# Editing a minibinder against an SCP-2 sterol transfer family protein

The target is an SCP-2 sterol transfer family protein from Actinomycetes.

Target sequence: MAAVPELFSPEWAEEVRAAVDRGPGEEARAGKLDSYWEWIARARASYSSSWALGVRDLAGRGPHYLRLGWKDGVCAEAAVVGPDDPLDATYVLAADLATWGALLGGEDPGRIVMYRGLRLEEGEVVRFFRAIYFFVESVAVIGRVPARVP

Starting minibinder sequence: MDFFYDALDQFVRDLLNGDKSPSEAYREFTRRLREYRRENPNPEDEALFPILISKAKFIVKYLGTYLESR

Structure prediction before any mutation:
Amino acid sequence: MAAVPELFSPEWAEEVRAAVDRGPGEEARAGKLDSYWEWIARARASYSSSWALGVRDLAGRGPHYLRLGWKDGVCAEAAVVGPDDPLDATYVLAADLATWGALLGGEDPGRIVMYRGLRLEEGEVVRFFRAIYFFVESVAVIGRVPARVP
Amino acid sequence: MDFFYDALDQFVRDLLNGDKSPSEAYREFTRRLREYRRENPNPEDEALFPILISKAKFIVKYLGTYLESR
């Protein structure tokens, strides 16, 4: 069994990229109506944008971001972006480290997004809402990727 | 998807601009959906309308906290 990657490491970023590109597993899909997933599939099919999902301070090491790139519903790009690098993302969202811990511990990702635990800080909010369920379900997938919290 | 995105965009803008109360914006959004549904019957869309209503409720809650924090 491979070691669990550290949260916001390059190894974790690649595991997240692959996981969100695959999308929700069968168990997660069974918990919602087929029409919910149909809406998400329609939104995802032409989705071309980028997300920087960050922690405001990674255990004293300053802000760190996971940048994910989407092109026509495919996530082929992921990188960790540190405090000295440009984010270069359409949407920037950030949370405290405790919120990332809660997500990894099974806290409902819809509530984390709805109550702004993972808060949209840059990007045009009207357009962001077009695919909000796709975003929420991608956050849910991220929360299921094993990661060691520093 | 053009109509659905346009309706959602307008709903969000109505809430952000403060021109309508959340109740008024929601009623207008649902009115537009009913009119579109009646004028453009499409069996493939029927199951999506409850999802759009659910999204509107999510958006109202989100924007309440967003506007309080800006």
């Amino acid at each position: 069994m491979a070691a669990v990657p550290e949260l916001f490491s390059p190894e974790w970023a690649e595991e997240v990229r692959a996981a969100v590109d695959r999308g929700p597993g069968e168990e997660a899909r069974a918990g919602k109506l087929d029409s919910y997933w149909e809406w998400i599939a329609r939104a995802r099919a032409s989705y071309s944008s980028s997300w920087a999902l960050g922690v405001r301070d990674l255990a004293g090491r300053g802000p760190h971001y996971l940048r994910l790139g989407w092109k026509d519903g495919v996530c082929a790009e992921a990188a960790v972006v540190g405090p000295d690098d440009p984010l270069d993302a359409t949407y920037v969202l950030a949370a405290d480290l405790a919120t990332w811990g809660a997500l990894l511990g099974g806290e409902d990702p819809g509530r984390i997004v709805m109550y702004r635990g993972l808060r949209l800080e840059e990007g045009e909010v009207v357009r962001f809402f077009r695919a909000i369920y796709f975003f929420v379900e991608s956050v849910a997938v991220i929360g299921r990727v094993p990661a060691r919290v520093p | 998807m053009d109509f659905f995105y346009d309706a959602l965009d307008q709903f969000v803008r109505d809430l952000l601009n403060g021109d309508k109360s959340p109740s008024e914006a929601y009623r207008e959004f649902t009115r537009r959906l009913r009119e579109y549904r009646r004028e453009n019957p499409n069996p493939e869309d029927e199951a999506l309308f409850p999802i759009l209503i659910s999204k509107a409720k999510f958006i109202v809650k989100y924007l309440g906290t967003y506007l309080e924090s800006r």

Every structure and binding outcome described here comes from computation, not experiment.

## Trial 1: Ile51→Val and Ser54→Pro

Both edits fall in the binder's third helix. Ile51 nestles against target Ser35, Tyr36, Trp39 and Tyr133, while Ser54 hydrogen-bonds to that same Tyr133 through side chain and backbone.

The pair is predicted to diminish binding, so the starting design remains the reference. The shorter valine no longer reaches target Tyr36, and proline only grazes Tyr133, without the hydrogen bonds. Proline may also strain the helix, but either edit could be responsible.

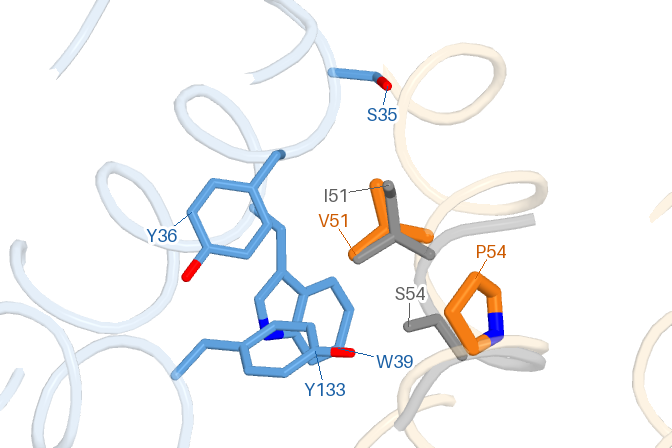
Ile51→Val and Ser54→Pro, with old side chains gray, new ones orange, and target Ser35, Tyr36, Trp39 and Tyr133 blue. Dashes in these pictures mark polar contacts in a single prediction; the discussion ignores those that don't recur across predictions.

## Trial 2: Lys61→Val

Binder Lys61, in helix 3, leans on target Met114. Valine is predicted to be neutral and is not kept. It retains that contact and adds target Tyr115, which suggests that the lysine's charge contributes little here.

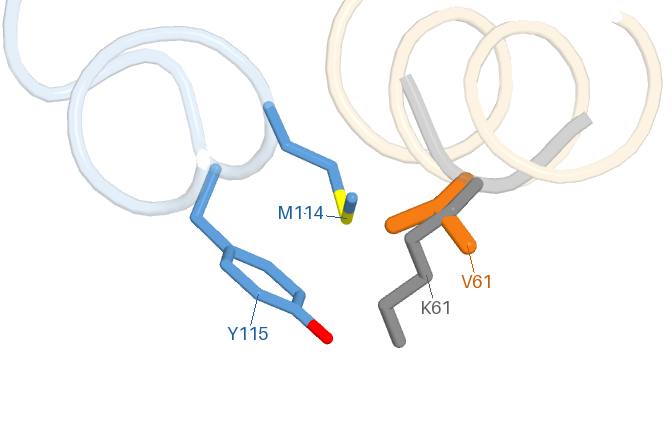
Lys61→Val beside target Met114 and Tyr115.

## Trial 3: Leu16→Asp and Tyr62→Lys

Leu16, in binder helix 1, touches target Val125. Tyr62, in binder helix 3, lies against target Val113, Met114, Arg116 and Phe129 and hydrogen-bonds to the arginine.

Together the edits are predicted to be severely damaging, and the reference stands. The binder cannot be placed reliably, so there are no new contacts to read. Putting charges against largely nonpolar surfaces is a plausible cause, though the two edits cannot be separated.

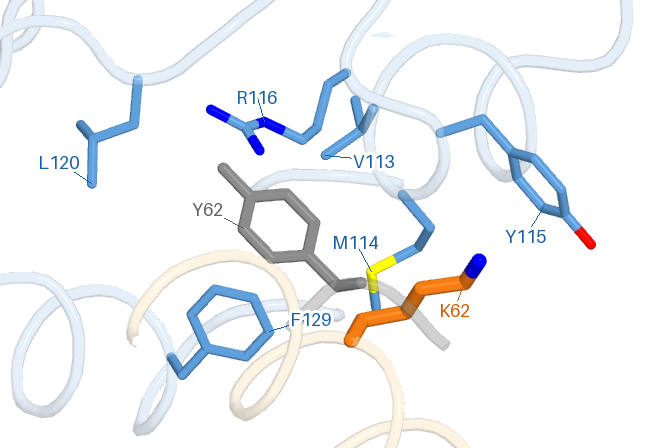
Tyr62→Lys with target Val113, Met114, Tyr115, Arg116, Leu120 and Phe129.

## Trial 4: Val12→Thr

Val12, in binder helix 1, sits against target Val126 and Phe129. With threonine the modelled interaction gets stronger, and this design becomes the reference.

Threonine has nearly the same branched shape, with a hydroxyl in place of a methyl, and it touches the same residues. The contacts do not explain the gain.

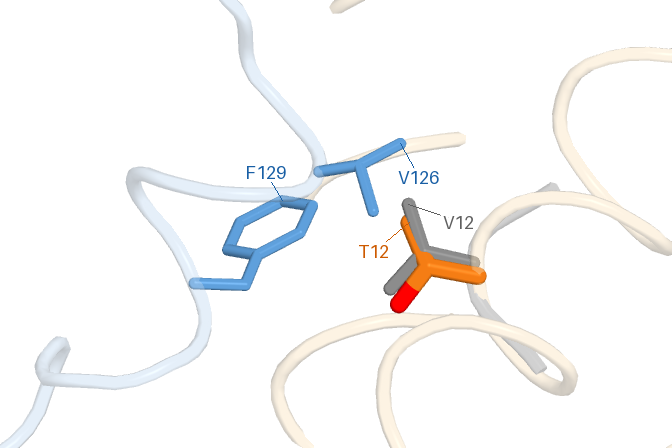
Val12→Thr next to target Val126 and Phe129.

## Trial 5: Ala47→Leu and Tyr62→Met

In binder helix 3, the Ala47 backbone hydrogen-bonds to target Ser35. Binder Tyr62 covers target Val113, Met114, Arg116 and Phe129, with its hydrogen bond to the arginine.

The combination is predicted to be deleterious and is dropped. Leucine merely brushes target Ser35. Methionine touches target Val113, Phe129 and Ile132 but gives up Met114 and Arg116. A flexible chain may be a poor substitute for the broad, hydroxyl-bearing ring, although the lost hydrogen bond at position 47 could matter too.

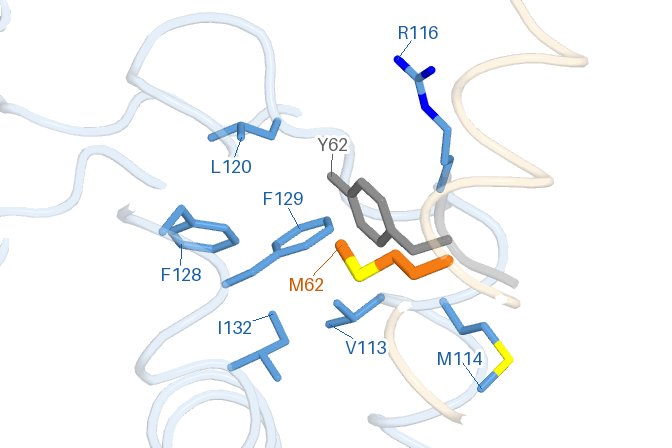
Tyr62→Met among target Val113, Met114, Arg116, Phe129 and Ile132.

## Trial 6: Arg31→Glu and Lys55→Gln

Arg31, in binder helix 2, has no persistent contact with the target. Lys55, in binder helix 3, rests against target Trp39 and Tyr133. It hydrogen-bonds to the backbone of target Phe129 and Arg130, and through its own backbone to Tyr133.

These edits are predicted to boost binding, and both join Thr12 in the reference. Glutamine preserves those hydrogen bonds, now hydrogen-bonds to target Trp39, and fits against Ile132 and Tyr133. Elsewhere, binder Asp9 gains packing with target Arg130, and binder Phe58 with target Val113. A neutral amide that both donates and accepts hydrogen bonds probably suits this aromatic site better than a charge does. Binder Glu31 stays off the interface, but an indirect contribution from it cannot be excluded.

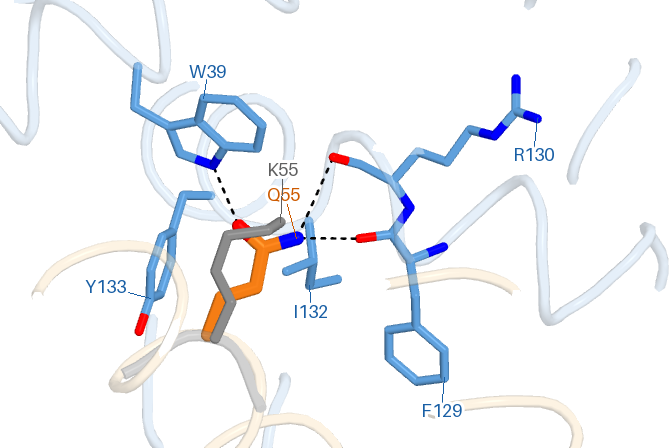
Lys55→Gln with target Trp39, Phe129, Arg130, Ile132 and Tyr133.

## Trial 7: Ala47→Gly

Binder Ala47 meets target Ser35 through a backbone hydrogen bond. Removing its methyl is predicted to be tolerated, leaving the reference unchanged. The bond survives, as it needs no side chain, and binder Leu48 loses touch with target Glu38 at no apparent cost.

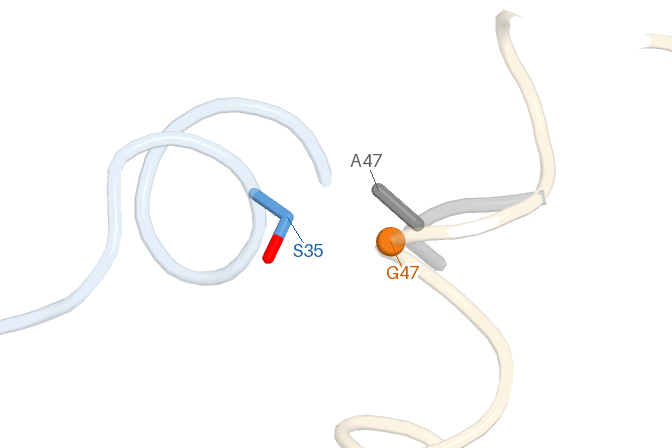
Ala47→Gly near target Ser35.

## Trial 8: Lys61→Arg

Binder Lys61, resting on target Met114, is exchanged for another cation. The modelled interaction is about as strong as before, and lysine stays. Arginine contacts the same methionine, as valine did, so modest packing seems to be all this position supplies.

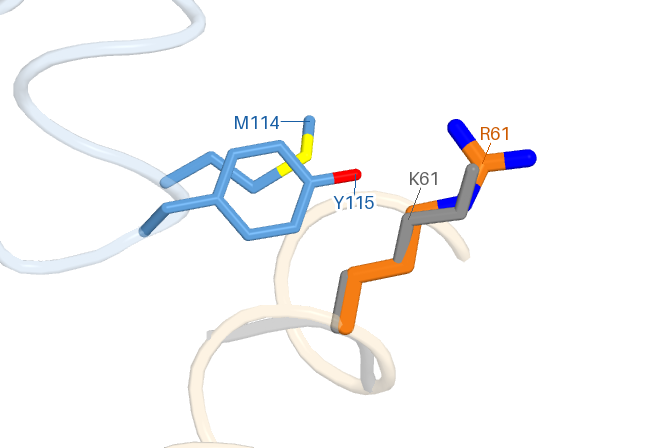
Lys61→Arg alongside target Met114 and Tyr115.

## Trial 9: Leu63→Glu

Leu63, in binder helix 3, presses against target Phe129. Glutamate is predicted to diminish binding sharply and is rejected.

The new carboxylate lies close to target Glu124, and the binder shifts. In its first helix, Tyr5 loses packing with target Arg130, and Asp9 with target Val126 and Arg130. Charge repulsion, added to the loss of a hydrophobic contact, probably unsettles the wider interface.

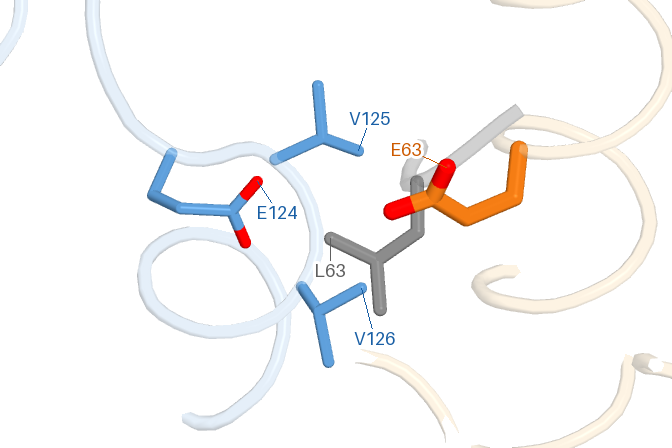
Leu63→Glu with target Glu124, Val125 and Val126, the old binder superimposed on the new pose.

## Trial 10: Leu52→Phe

Leu52, also in binder helix 3, abuts target Trp39. The modelled interaction gets weaker with phenylalanine, so leucine is retained.

The ring still touches the tryptophan, and binder Gln55 gains packing there. However, binder Tyr5 loses its contact with that residue, and binder Asp9 its packing with target Arg130. The bulkier side chain may crowd an already well-filled site.

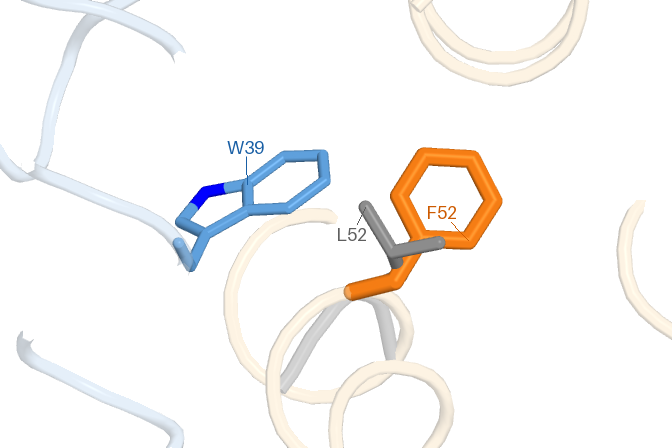
Leu52→Phe against target Trp39.

## Trial 11: Ile59→Leu

Binder Ile59 contacts target Phe129 from helix 3. Its isomer is predicted to be neutral and is not adopted. Leucine keeps the contact, while binder Phe58 gains one with the same ring and binder Thr12 and Leu63 lose theirs. The packing appears to be redistributed without net benefit.

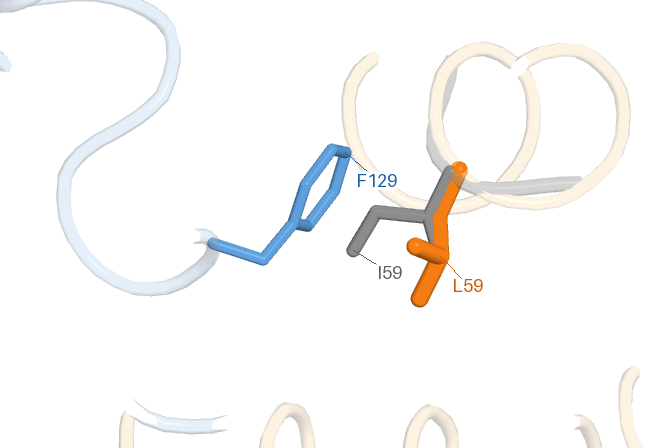
Ile59→Leu beside target Phe129.

## Trial 12: Phe4→Thr

Phe4, early in binder helix 1, lies against target Trp39. This edit is predicted to be damaging, and the reference holds.

Threonine still reaches the tryptophan but presumably covers less of it. Contacts also disappear between binder Arg13 and target Val126, and between binder Leu48 and target Glu38.

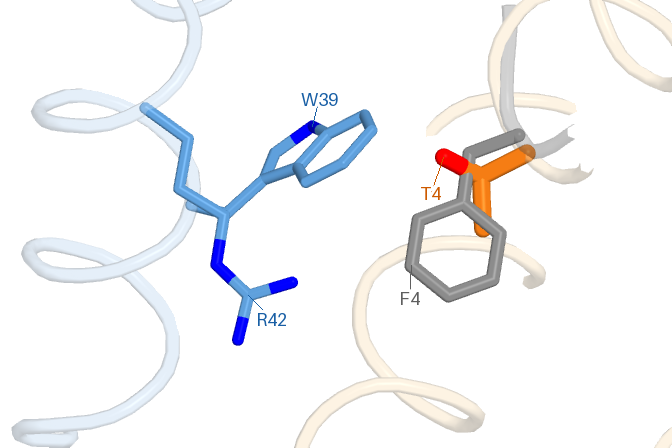
Phe4→Thr with target Trp39 and Arg42.

## Trial 13: Tyr5→Phe

Tyr5, in binder helix 1, spans target Trp39 and Arg130. Deleting its hydroxyl is predicted to be tolerated, though the edit is not carried forward.

Phenylalanine keeps both partners and adds target Arg42 and Ala43, while binder Asp9 loses packing with target Arg130. The ring seems to matter more than the hydroxyl.

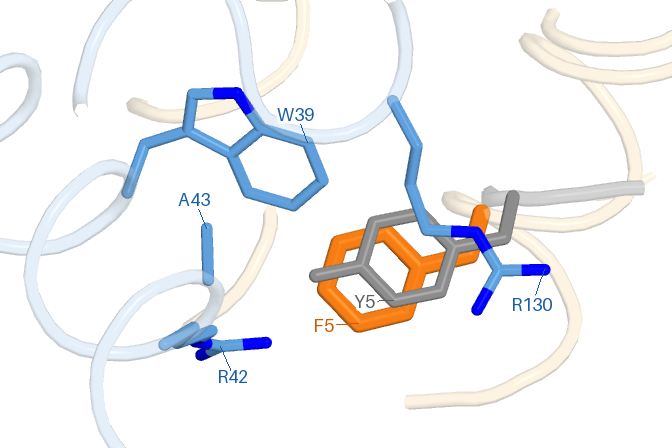
Tyr5→Phe amid target Trp39, Arg42, Ala43 and Arg130.

## Trial 14: Tyr66→Phe

Near the end of binder helix 3, Tyr66 rests on target Arg116. The swap is predicted to be neutral, and the reference keeps tyrosine. Phenylalanine holds the same contact, so this hydroxyl also looks dispensable. Binder Thr12 slips off target Phe129 without evident penalty.

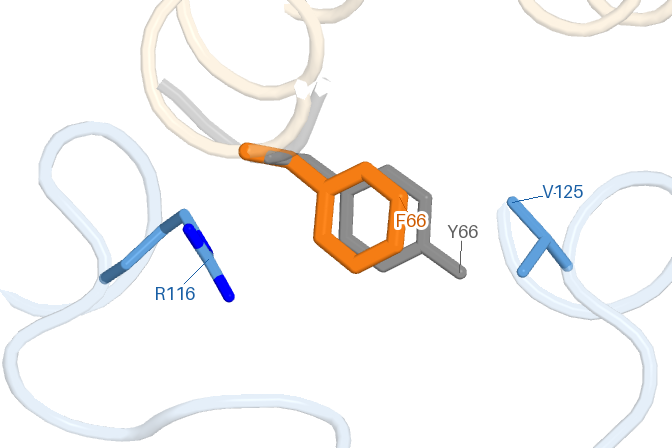
Tyr66→Phe near target Arg116 and Val125.

## Trial 15: Phe4→Pro and Arg38→Lys

Binder Phe4 touches target Trp39, whereas binder Arg38, in helix 2, has no lasting target contact. The pair is predicted to be deleterious and is discarded.

Proline still contacts the tryptophan, and lysine remains off the interface. Losing the aromatic ring is the likelier cause, given the threonine result at position 4, but this trial does not isolate it.

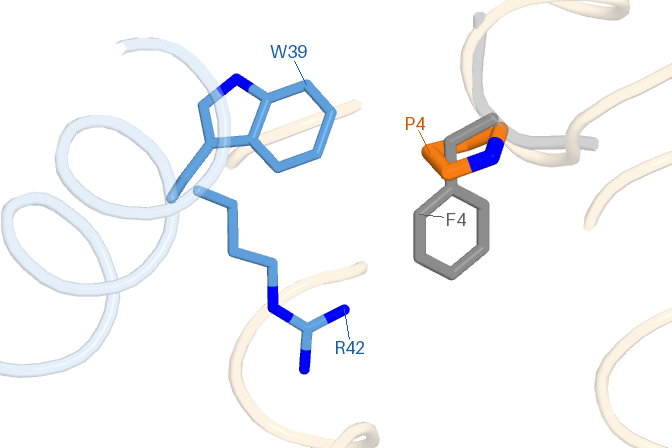
Phe4→Pro beside target Trp39 and Arg42.

## Trial 16: Met1→Tyr

In the reference, Met1 sits in the binder's N-terminal loop without a stable target contact. Tyrosine is predicted to leave binding essentially unchanged and is not kept.

It finds no steady partner either, which probably explains the indifference. Binder Tyr5 gains a hydrogen bond to the backbone of target Ala43, while binder Leu48 loses contact with target Glu38.

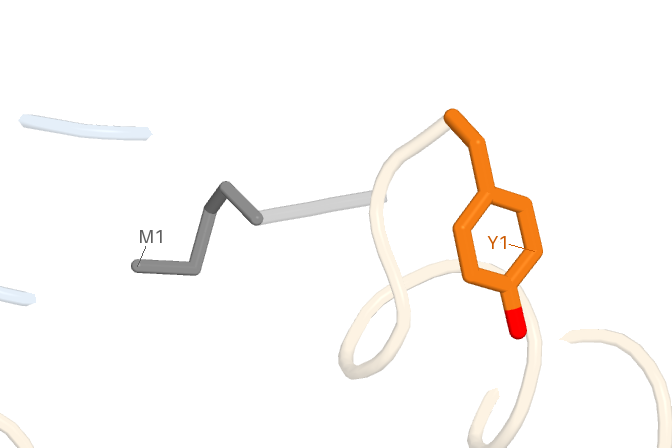
Met1→Tyr, with the old binder overlaid on the new pose and no target residue close enough to draw.

## The final design

The best design is the reference from trial 6, carrying Val12→Thr, Arg31→Glu and Lys55→Gln. Its modelled interaction is far stronger than that of the starting design, and its interface is predicted with confidence.

Final sequence: MDFFYDALDQFTRDLLNGDKSPSEAYREFTERLREYRRENPNPEDEALFPILISQAKFIVKYLGTYLESR

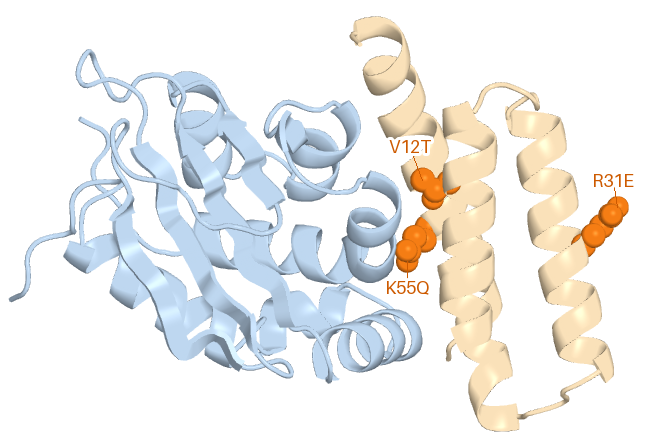
The final complex, with the target pale blue, the binder pale orange and the side chains that differ from the start as orange spheres.

## What this target wants from a binder

The predictions favor a largely hydrophobic face on binder helices 1 and 3. Binder Phe4, Tyr5, Leu8, Leu48, Ile51 and Leu52 surround target Trp39, with an aromatic ring preferred at position 4 and leucine over phenylalanine at 52. Binder Phe58, Ile59, Tyr62 and Leu63 cover the patch around target Met114 and Phe129.

Among these, the favored design places neutral polar side chains: threonine at 12 and a hydrogen-bonding glutamine at 55, the latter tested only alongside Glu31. Binder Ser54 hydrogen-bonds to target Tyr133, and binder Asp9 and Asp45, neither of them edited, form salt bridges with target Arg130 and Arg42, respectively. Binder positions 1 and 61 allow some variety, as do glycine at 47, leucine at 59 and phenylalanine at 5 or 66.

The predictions most strongly disfavor charges in place of hydrophobic contacts, whether glutamate at binder position 63, near target Glu124, or aspartate at 16 combined with lysine at 62. They also argue against valine at 51 paired with proline at 54, and leucine at 47 paired with methionine at 62, both of which give up packing and hydrogen bonds.